Student: The target is a bacterial thioredoxin-like fold domain-containing protein: MKILVFSKKDISVIEENYLKDFYDTLQRDNYEVVPVDTEEVDGIAKAEIYDIYSTPSVVVTTNDGTFIQGWKGEIPPLSEVKYYLLT

The starting binder is a nanobody, numbered sequentially along its chain: QVQLVETGGGLVQAGGSLRLSCAASGNIFRIQVMGWYRQAPGKQRELVAAISREGRTVYADSVQGRFTISRDNAKNAVYLQMNSLTPEDTAVYFCNALELTRGGPVKLYHYWGQGTQVTVSS

A model of the two together, with the target as the first chain:
């Protein structure tokens, strides 16, 4: 399972700290977390694949990129994301 | 076709305890995760706790340390021990099961019980 985190580089300090906590916690628990910069060409393409039109967003996928669950325009509670990682 | 049956809800005073049970039946061989969600009036449904077949657990921050999820694989049942209850725990509690199919396109299915009311009086 992969966790894609869609964000811009130029975000508020509050959003940056919130995303940092999200990243740090998931990586500490050895989950594969993939930051996606929606201002870069590769990030724009990835956002289109998962129908992401706002940031921040979180998507859980299989290792081959198949969509499992998404939170569009928000960062969910970490437990809500980890629920899908129990599979 | 998975059926989930919840029991154990009720009225309890603050500081009290309740134990919820959920039994799964039907085509349960592909159920990967079982757990509990809750929904209070006017709020969105939220995860409370979940457990995998292997016993890995997840808890919402609001219940960590007060609630314990466990499972009996032989009975295909999960249990939620709820201690130190507060009025903020008042909600309908839904048993949930998560099926992931891997034999073709990966698909994920949620199954839901009908819910059981938990009311914590102050």
């Amino acid at each position: 399972m992969k966790i894609l985190v869609f964000s811009k580089k130029d975000i508020s300090v509050i959003e940056e700290n919130y995303l940092k906590d999200f990243y740090d916690t998931l990586q500490r628990d050895n989950y594969e977390v993939v930051p996606v910069d929606t201002e870069e060409v590769d990030g724009i393409a990835k956002a289109e694949i998962y129908d992401i039109y706002s940031t921040p967003s979180v998507v859980v996928t299989t290792n081959d990129g198949t969509f499992i669950q998404g939170w569009k325009g928000e960062i969910p509670p970490l437990s809500e994301v980890k629920y899908y990682l129990l599979t | 076709q998975v059926q989930l049956v919840e029991t154990g809800g009720g009225l309890v005073q603050a500081g009290g305890s309740l134990r919820l049970s959920c039994a799964a039946s039907g085509n349960i061989f592909r159920i990967q995760v079982m757990g509990w969600y809750r929904q209070a009036p006017g709020k969105q449904r939220e995860l409370v706790a979940a457990i995998s077949r292997e016993g890995r657990t997840v808890y919402a921050d609001s219940v960590q340390g007060r609630f314990t999820i466990s499972r009996d694989n032989a009975k295909n049942a999960v249990y939620l021990q709820m201690n130190s209850l507060t009025p903020e725990d008042t909600a309908v509690y839904f048993c949930n099961a998560l099926e992931l199919t891997r034999g073709g396109p990966v698909k994920l299915y949620h199954y839901w019980g009908q819910g059981t009311q938990v009311t914590v009086s102050s």

Tutor: All the structures and binding effects here are predictions from modelled interfaces, not measurements.

Student: The binder's CDR2 rests Ala50 on target Tyr83, while its Ser52 grazes target Leu86. Would Ala50Asn with Ser52Gly hurt binding?

Tutor: Yes, it's predicted to hurt badly. No reliable pose emerges, so the starting design remains our reference for comparison. Asparagine may crowd the tyrosine ring, or glycine may loosen the loop.

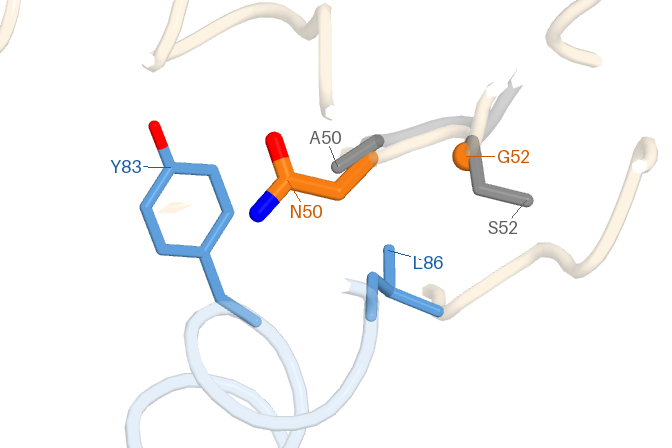
Ala50Asn and Ser52Gly are overlaid on the reference pose near target Tyr83 and Leu86, with old side chains gray, new ones orange and target residues blue. In every panel, a dashed line is a polar contact in that particular model; the description keeps to bonds found in a majority of the models.

Student: In CDR3, Ala97 has no lasting contact, Leu98 lies against target Tyr83, Tyr84 and Thr87, and Leu108 meets target Tyr84. Is the binder improved by Ala97Pro, Leu98Ile and Leu108Gln?

Tutor: It appears not; predicted binding worsens sharply, with no convincing placement. Proline could distort the loop's base, while the other mutations could spoil its hydrophobic fit against the tyrosines.

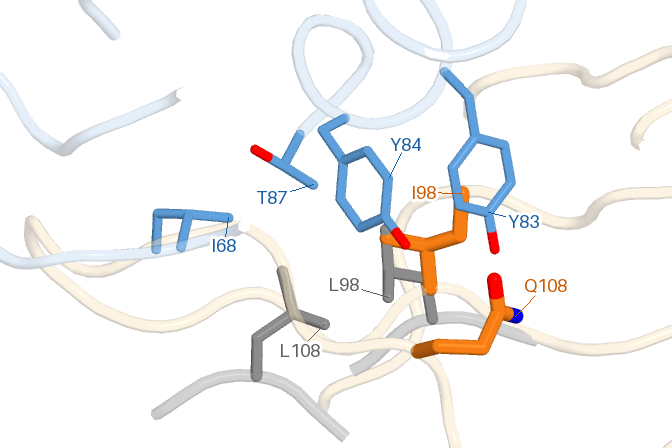
Leu98Ile and Leu108Gln are overlaid on the reference pose beside target Ile68, Tyr83, Tyr84 and Thr87.

Student: Val33 in CDR1 touches target Tyr83, Leu86 and Thr87, and Val106 in CDR3 touches target Thr62 and Thr66. What do Val33Ile and Val106Ile do to affinity?

Tutor: They're predicted to raise it, making this design the reference. Ile33 keeps the same partners, while Ile106 keeps only Thr66. Binder Tyr37, Leu98 and His110 stop packing against target Tyr83, Thr87 and Tyr84, respectively. The contacts don't explain the gain, though either isoleucine might fill space better.

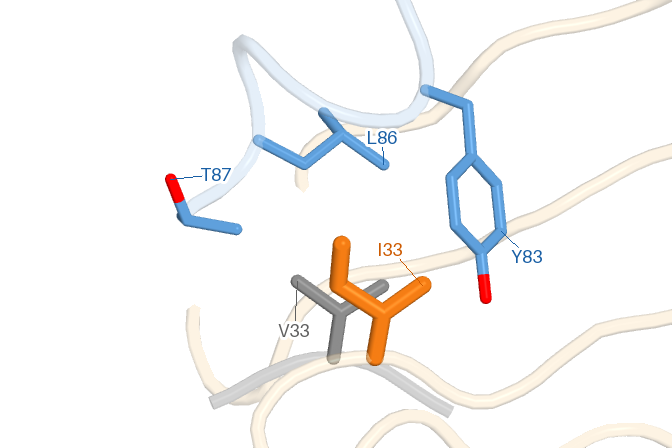
Val33Ile is shown with target Tyr83, Leu86 and Thr87.

Student: Phe29 in CDR1 has no regular partner, and Ser52 and Thr57 in CDR2 only brush target Leu86. Would Phe29Ser, Ser52Asn and Thr57Ile hurt how the binder sticks?

Tutor: No, they're expected to help, actually, and all three join the reference. Asn52 lies against target Leu86 and hydrogen-bonds to its backbone. Ser29 stays uninvolved, Ile57 still just brushes that leucine, and binder Ile33 loses target Thr87. Asparagine's longer reach is a plausible explanation, but this design doesn't isolate it.

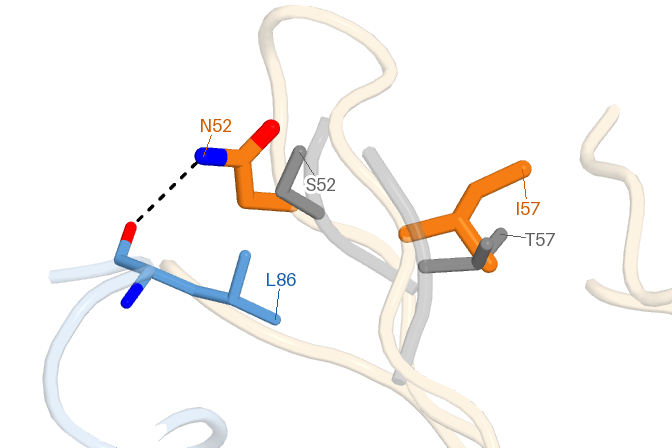
Ser52Asn and Thr57Ile appear beside target Leu86.

Student: Ile28 in CDR1 makes no consistent contact. Is the binder improved by Ile28Thr?

Tutor: It appears not; predicted binding hardly changes, so we keep Ile28. Threonine finds no partner either, although binder Ile33 regains target Thr87. The position probably lies too far out for its polarity to matter.

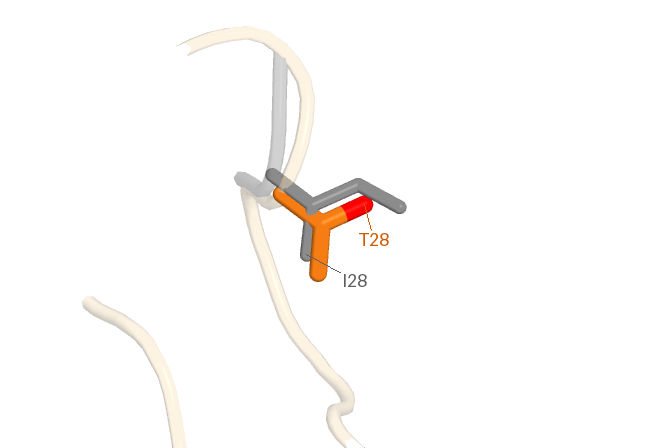
Ile28Thr is shown with no target residue close enough to draw.

Student: Tyr59 in CDR2 skims target Ser79. In CDR3, Asn96 hydrogen-bonds to target Tyr83 and Arg102 just reaches target Thr62. What do Tyr59Ala, Asn96Tyr and Arg102Val do to affinity?

Tutor: They lower the predicted affinity steeply, and none is kept. The binder has no dependable pose. A bulky ring at 96 could break the hydrogen bond and collide with Tyr83, though the other mutations may contribute.

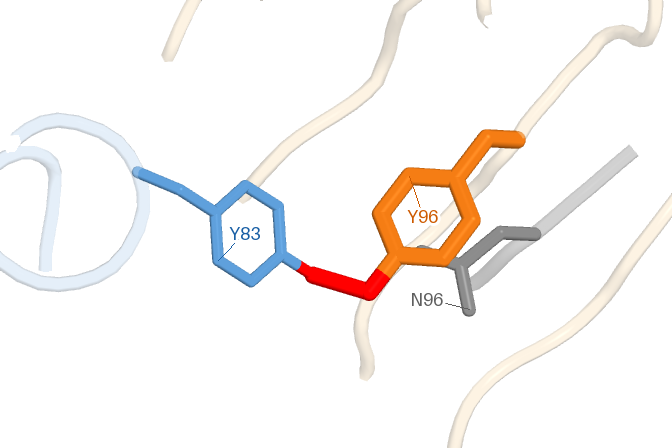
Asn96Tyr is shown beside target Tyr83.

Student: Binder Ile33 sits against target Tyr83 and Leu86. Would Ile33Met hurt binding?

Tutor: Yes, it's predicted to hurt, so isoleucine stays. Methionine reaches the same residues, and binder Val58 even picks up target Tyr83, so the contacts alone don't account for it. Perhaps a compact, branched side chain fits this helix surface better than a long, flexible one.

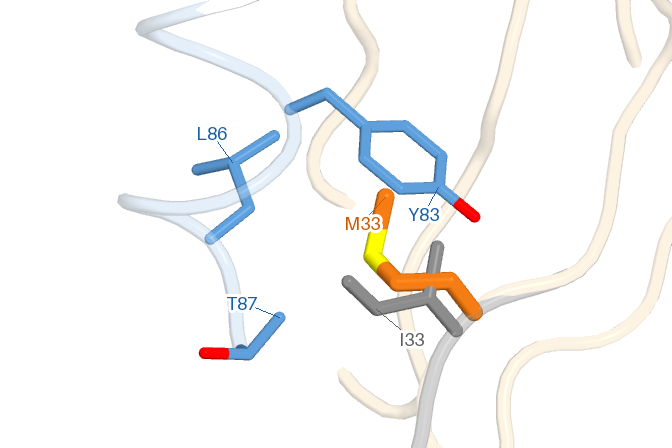
Ile33Met is shown with target Tyr83, Leu86 and Thr87.

Student: Take that same Ile33, along with binder Ile106, which rests on target Thr66. Is the binder improved by Ile33Gly and Ile106Phe?

Tutor: It appears not; modelled binding is far weaker, and the binder's placement becomes uncertain. Glycine probably leaves a gap over target Tyr83 and Leu86, while phenylalanine may be too large beside Thr66. Both isoleucines remain.

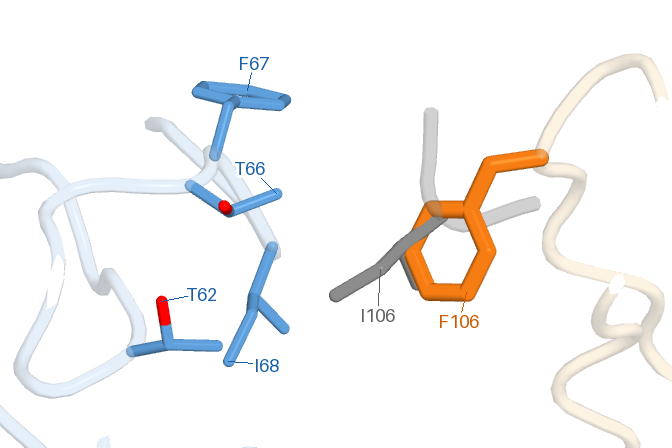
Ile106Phe is overlaid on the reference pose near target Thr62, Thr66, Phe67 and Ile68.

Student: In CDR2, Ala50 meets target Tyr83 and Ile51 grazes target Leu86. What do Ala50Lys and Ile51Lys do to affinity?

Tutor: They're predicted to lower it greatly, so both are dropped. No clear pose forms. Like asparagine earlier, lysine may not fit where alanine's methyl meets the ring. Position 51 usually points into a nanobody's core, so a charge there could also disturb the fold.

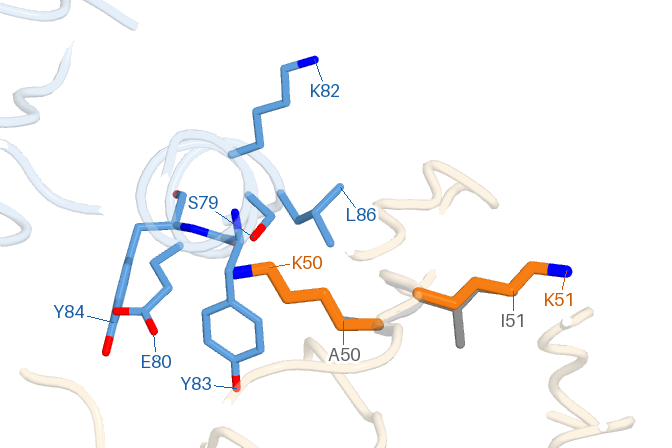
Ala50Lys and Ile51Lys are overlaid on the reference pose near target Ser79, Glu80, Lys82, Tyr83, Tyr84 and Leu86.

Student: Binder Ile57 brushes target Leu86, and Leu100 in CDR3 leans on target Thr87. Would Ile57Thr with Leu100Arg hurt how it sticks?

Tutor: Yes, binding is expected to weaken, and the reference stands. Thr57 has no stable partner, and Arg100 only skims Thr87. Binder Ile33 gains target Thr87, but binder Ile106 loses target Thr66. A long, charged arginine may fit the target's last residue poorly, though undoing Ile57 could matter too.

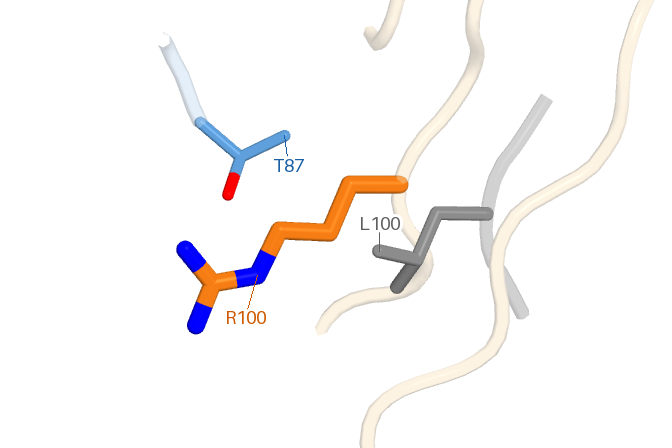
Leu100Arg appears beside target Thr87.

Student: Arg56 in CDR2 makes only light contact with target Leu85 and Leu86. Is the binder improved by Arg56Met?

Tutor: It appears not; computed binding is about the same, so arginine stays. Methionine just grazes Leu86, which suggests that this edge of the interface doesn't need the positive charge.

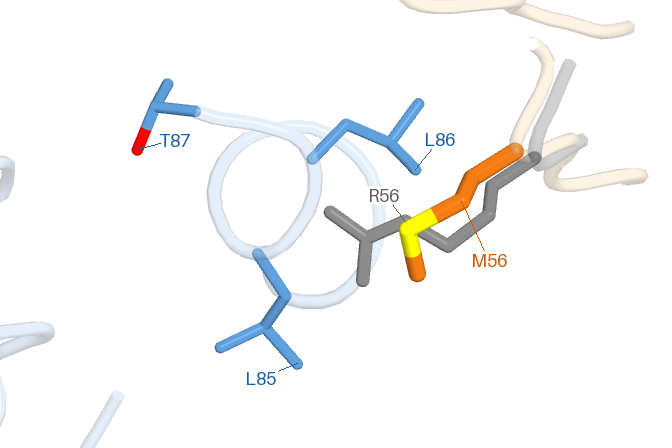
Arg56Met is shown near target Leu85, Leu86 and Thr87.

Student: Tyr109 in CDR3 has no lasting contact with the target. What does Tyr109Thr do to affinity?

Tutor: Nothing meaningful; predicted affinity holds steady, and the reference is unchanged. Threonine doesn't engage either. Although both neighbours meet the target, this side chain probably faces away.

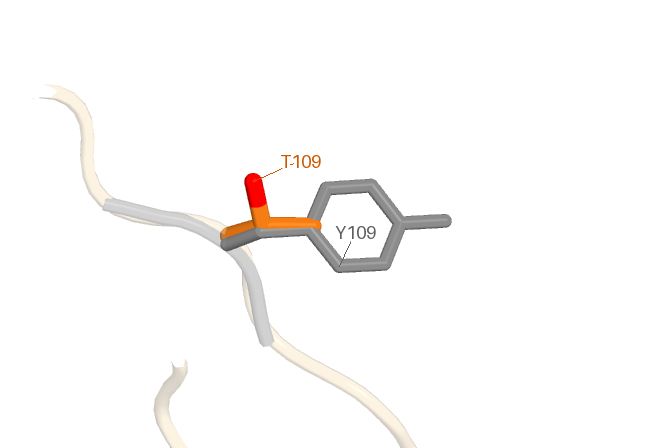
Tyr109Thr is shown with no target residue near enough to appear.

Student: Back to binder Ile106, lying against target Thr66. Would Ile106Ala hurt binding?

Tutor: Yes, it's predicted to hurt, so we keep isoleucine. Alanine only brushes target Thr66 and Ile68. Its methyl group seems too short to cover this patch beside the helix.

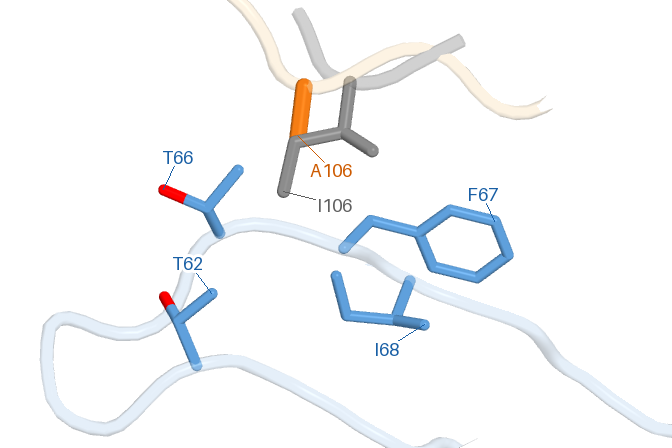
Ile106Ala is shown with target Thr62, Thr66, Phe67 and Ile68.

Student: And with binder Ile33 still against target Tyr83 and Leu86, is the design improved by Ile33Trp?

Tutor: It appears not; predicted binding worsens drastically, with no trustworthy pose, so Ile33 remains. The large indole probably holds the two surfaces apart. Together with methionine, it suggests that size and shape matter here as well as hydrophobicity.

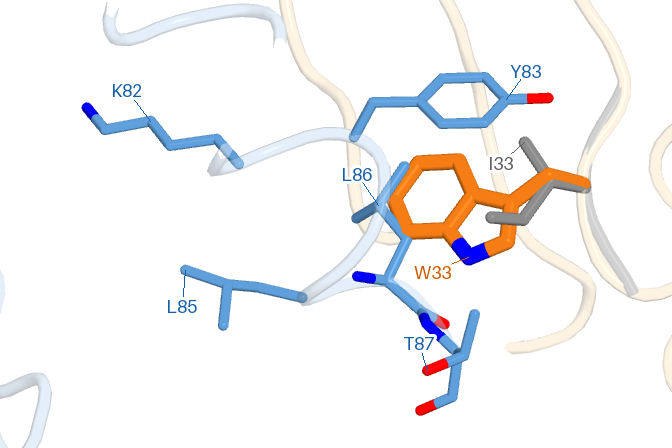
Ile33Trp is overlaid on the reference pose near target Lys82, Tyr83, Leu85, Leu86 and Thr87.

Student: Binder Leu100 rests on target Thr87. What does Leu100Val do to affinity?

Tutor: It raises the predicted affinity, and this design becomes the reference. Val100 still lies against Thr87, and binder Ile33 regains its contact there. The shorter hydrophobic side chain may let the target's end settle between the two binder residues.

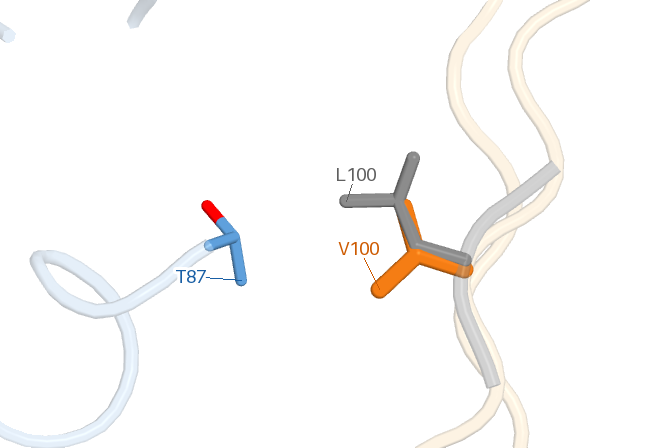
Leu100Val is shown beside target Thr87.

Student: Binder Ile51 grazes target Leu86. In CDR3, Asn96 hydrogen-bonds to target Tyr83, and Leu108 sits against target Ile68 and Tyr84. Would Ile51Leu, Asn96Leu and Leu108Arg hurt binding?

Tutor: Yes, they're predicted to hurt severely, and none carries forward. Leu51 still grazes Leu86. Leu96 touches Tyr83 without a hydrogen bond, while Arg108 keeps Ile68 but trades Tyr84 for a hydrogen bond to target Thr87. Binder His110 switches its hydrogen bond from Tyr84 to Tyr83, and binder Leu98 and Ile106 lose target Tyr84 and Thr66, respectively. The lost grip on Tyr84 is a likely cause, though no single mutation can be blamed.

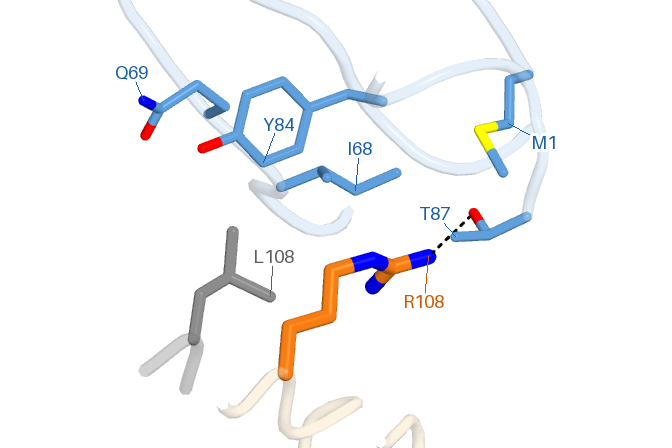
Leu108Arg is shown with target Met1, Ile68, Gln69, Tyr84 and Thr87.

Student: Alongside binder Asn96's hydrogen bond to target Tyr83, His110 in CDR3 lies against that ring and hydrogen-bonds to target Tyr84. Is the binder improved by Asn96Leu with His110Thr?

Tutor: It appears not; modelled binding is much worse, so the reference stands. The binder adopts a different pose, with Leu96 against target Val41 and Thr110 hydrogen-bonded to target Asp42. The original polar pair probably helps position it on the tyrosines.

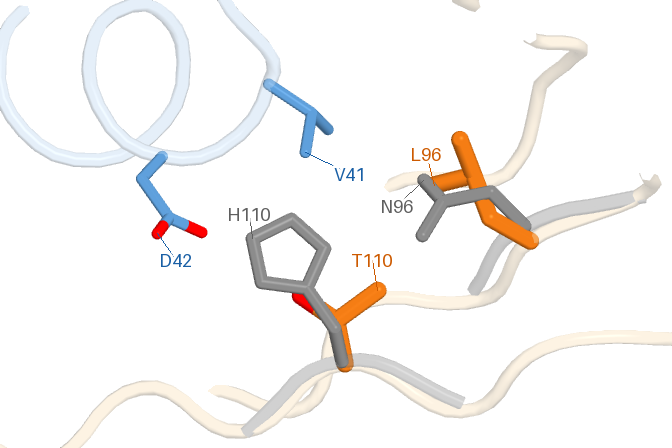
His110Thr and Asn96Leu are shown near target Val41 and Asp42, with the reference binder overlaid on the new pose.

Student: Which design is best overall?

Tutor: The one carrying Phe29Ser, Val33Ile, Ser52Asn, Thr57Ile, Leu100Val and Val106Ile. It's predicted to bind far better than the start, with a confidently modelled interface. Its sequence is: QVQLVETGGGLVQAGGSLRLSCAASGNISRIQIMGWYRQAPGKQRELVAAINREGRIVYADSVQGRFTISRDNAKNAVYLQMNSLTPEDTAVYFCNALEVTRGGPIKLYHYWGQGTQVTVSS

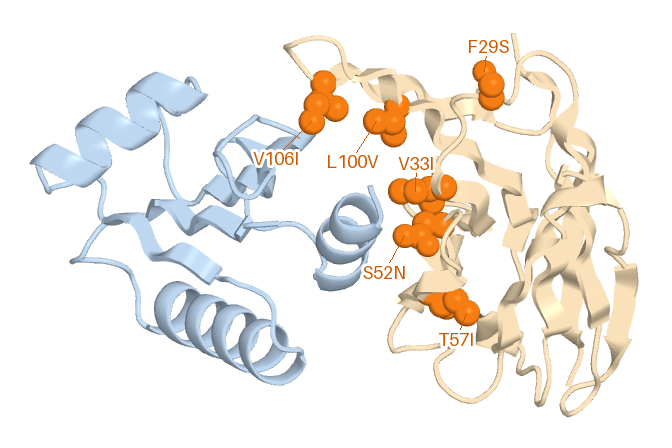
The whole final complex is shown with the target pale blue, the binder pale orange and side chains that differ from the start as orange spheres.

Student: So what does this target want from a binder?

Tutor: The predictions favor a snug, mostly hydrophobic fit around target Tyr83, Tyr84 and Leu86 on the helix, and Thr87 just beyond it. On the binder, that means compact, branched side chains such as Ile33 and Val100, and probably a small Ala50, with Leu47, Val58, Leu98 and Leu108 completing the surface. Binder position 106 needs enough bulk to reach target Thr66.

The preferred design also has hydrogen bonds from binder Asn96 to target Tyr83, binder His110 to target Tyr84, binder Asn52 to the backbone of target Leu86, and binder Tyr37 to target Glu80. Binder positions 28, 56 and 109 tolerate the mutations tried.

The predictions disfavor long or bulky side chains at binder position 33 and alanine at 106. With less certainty, because these mutations come in groups, they also argue against enlarging 50, putting charges at 51, 100 or 108, and replacing the polar pair at 96 and 110.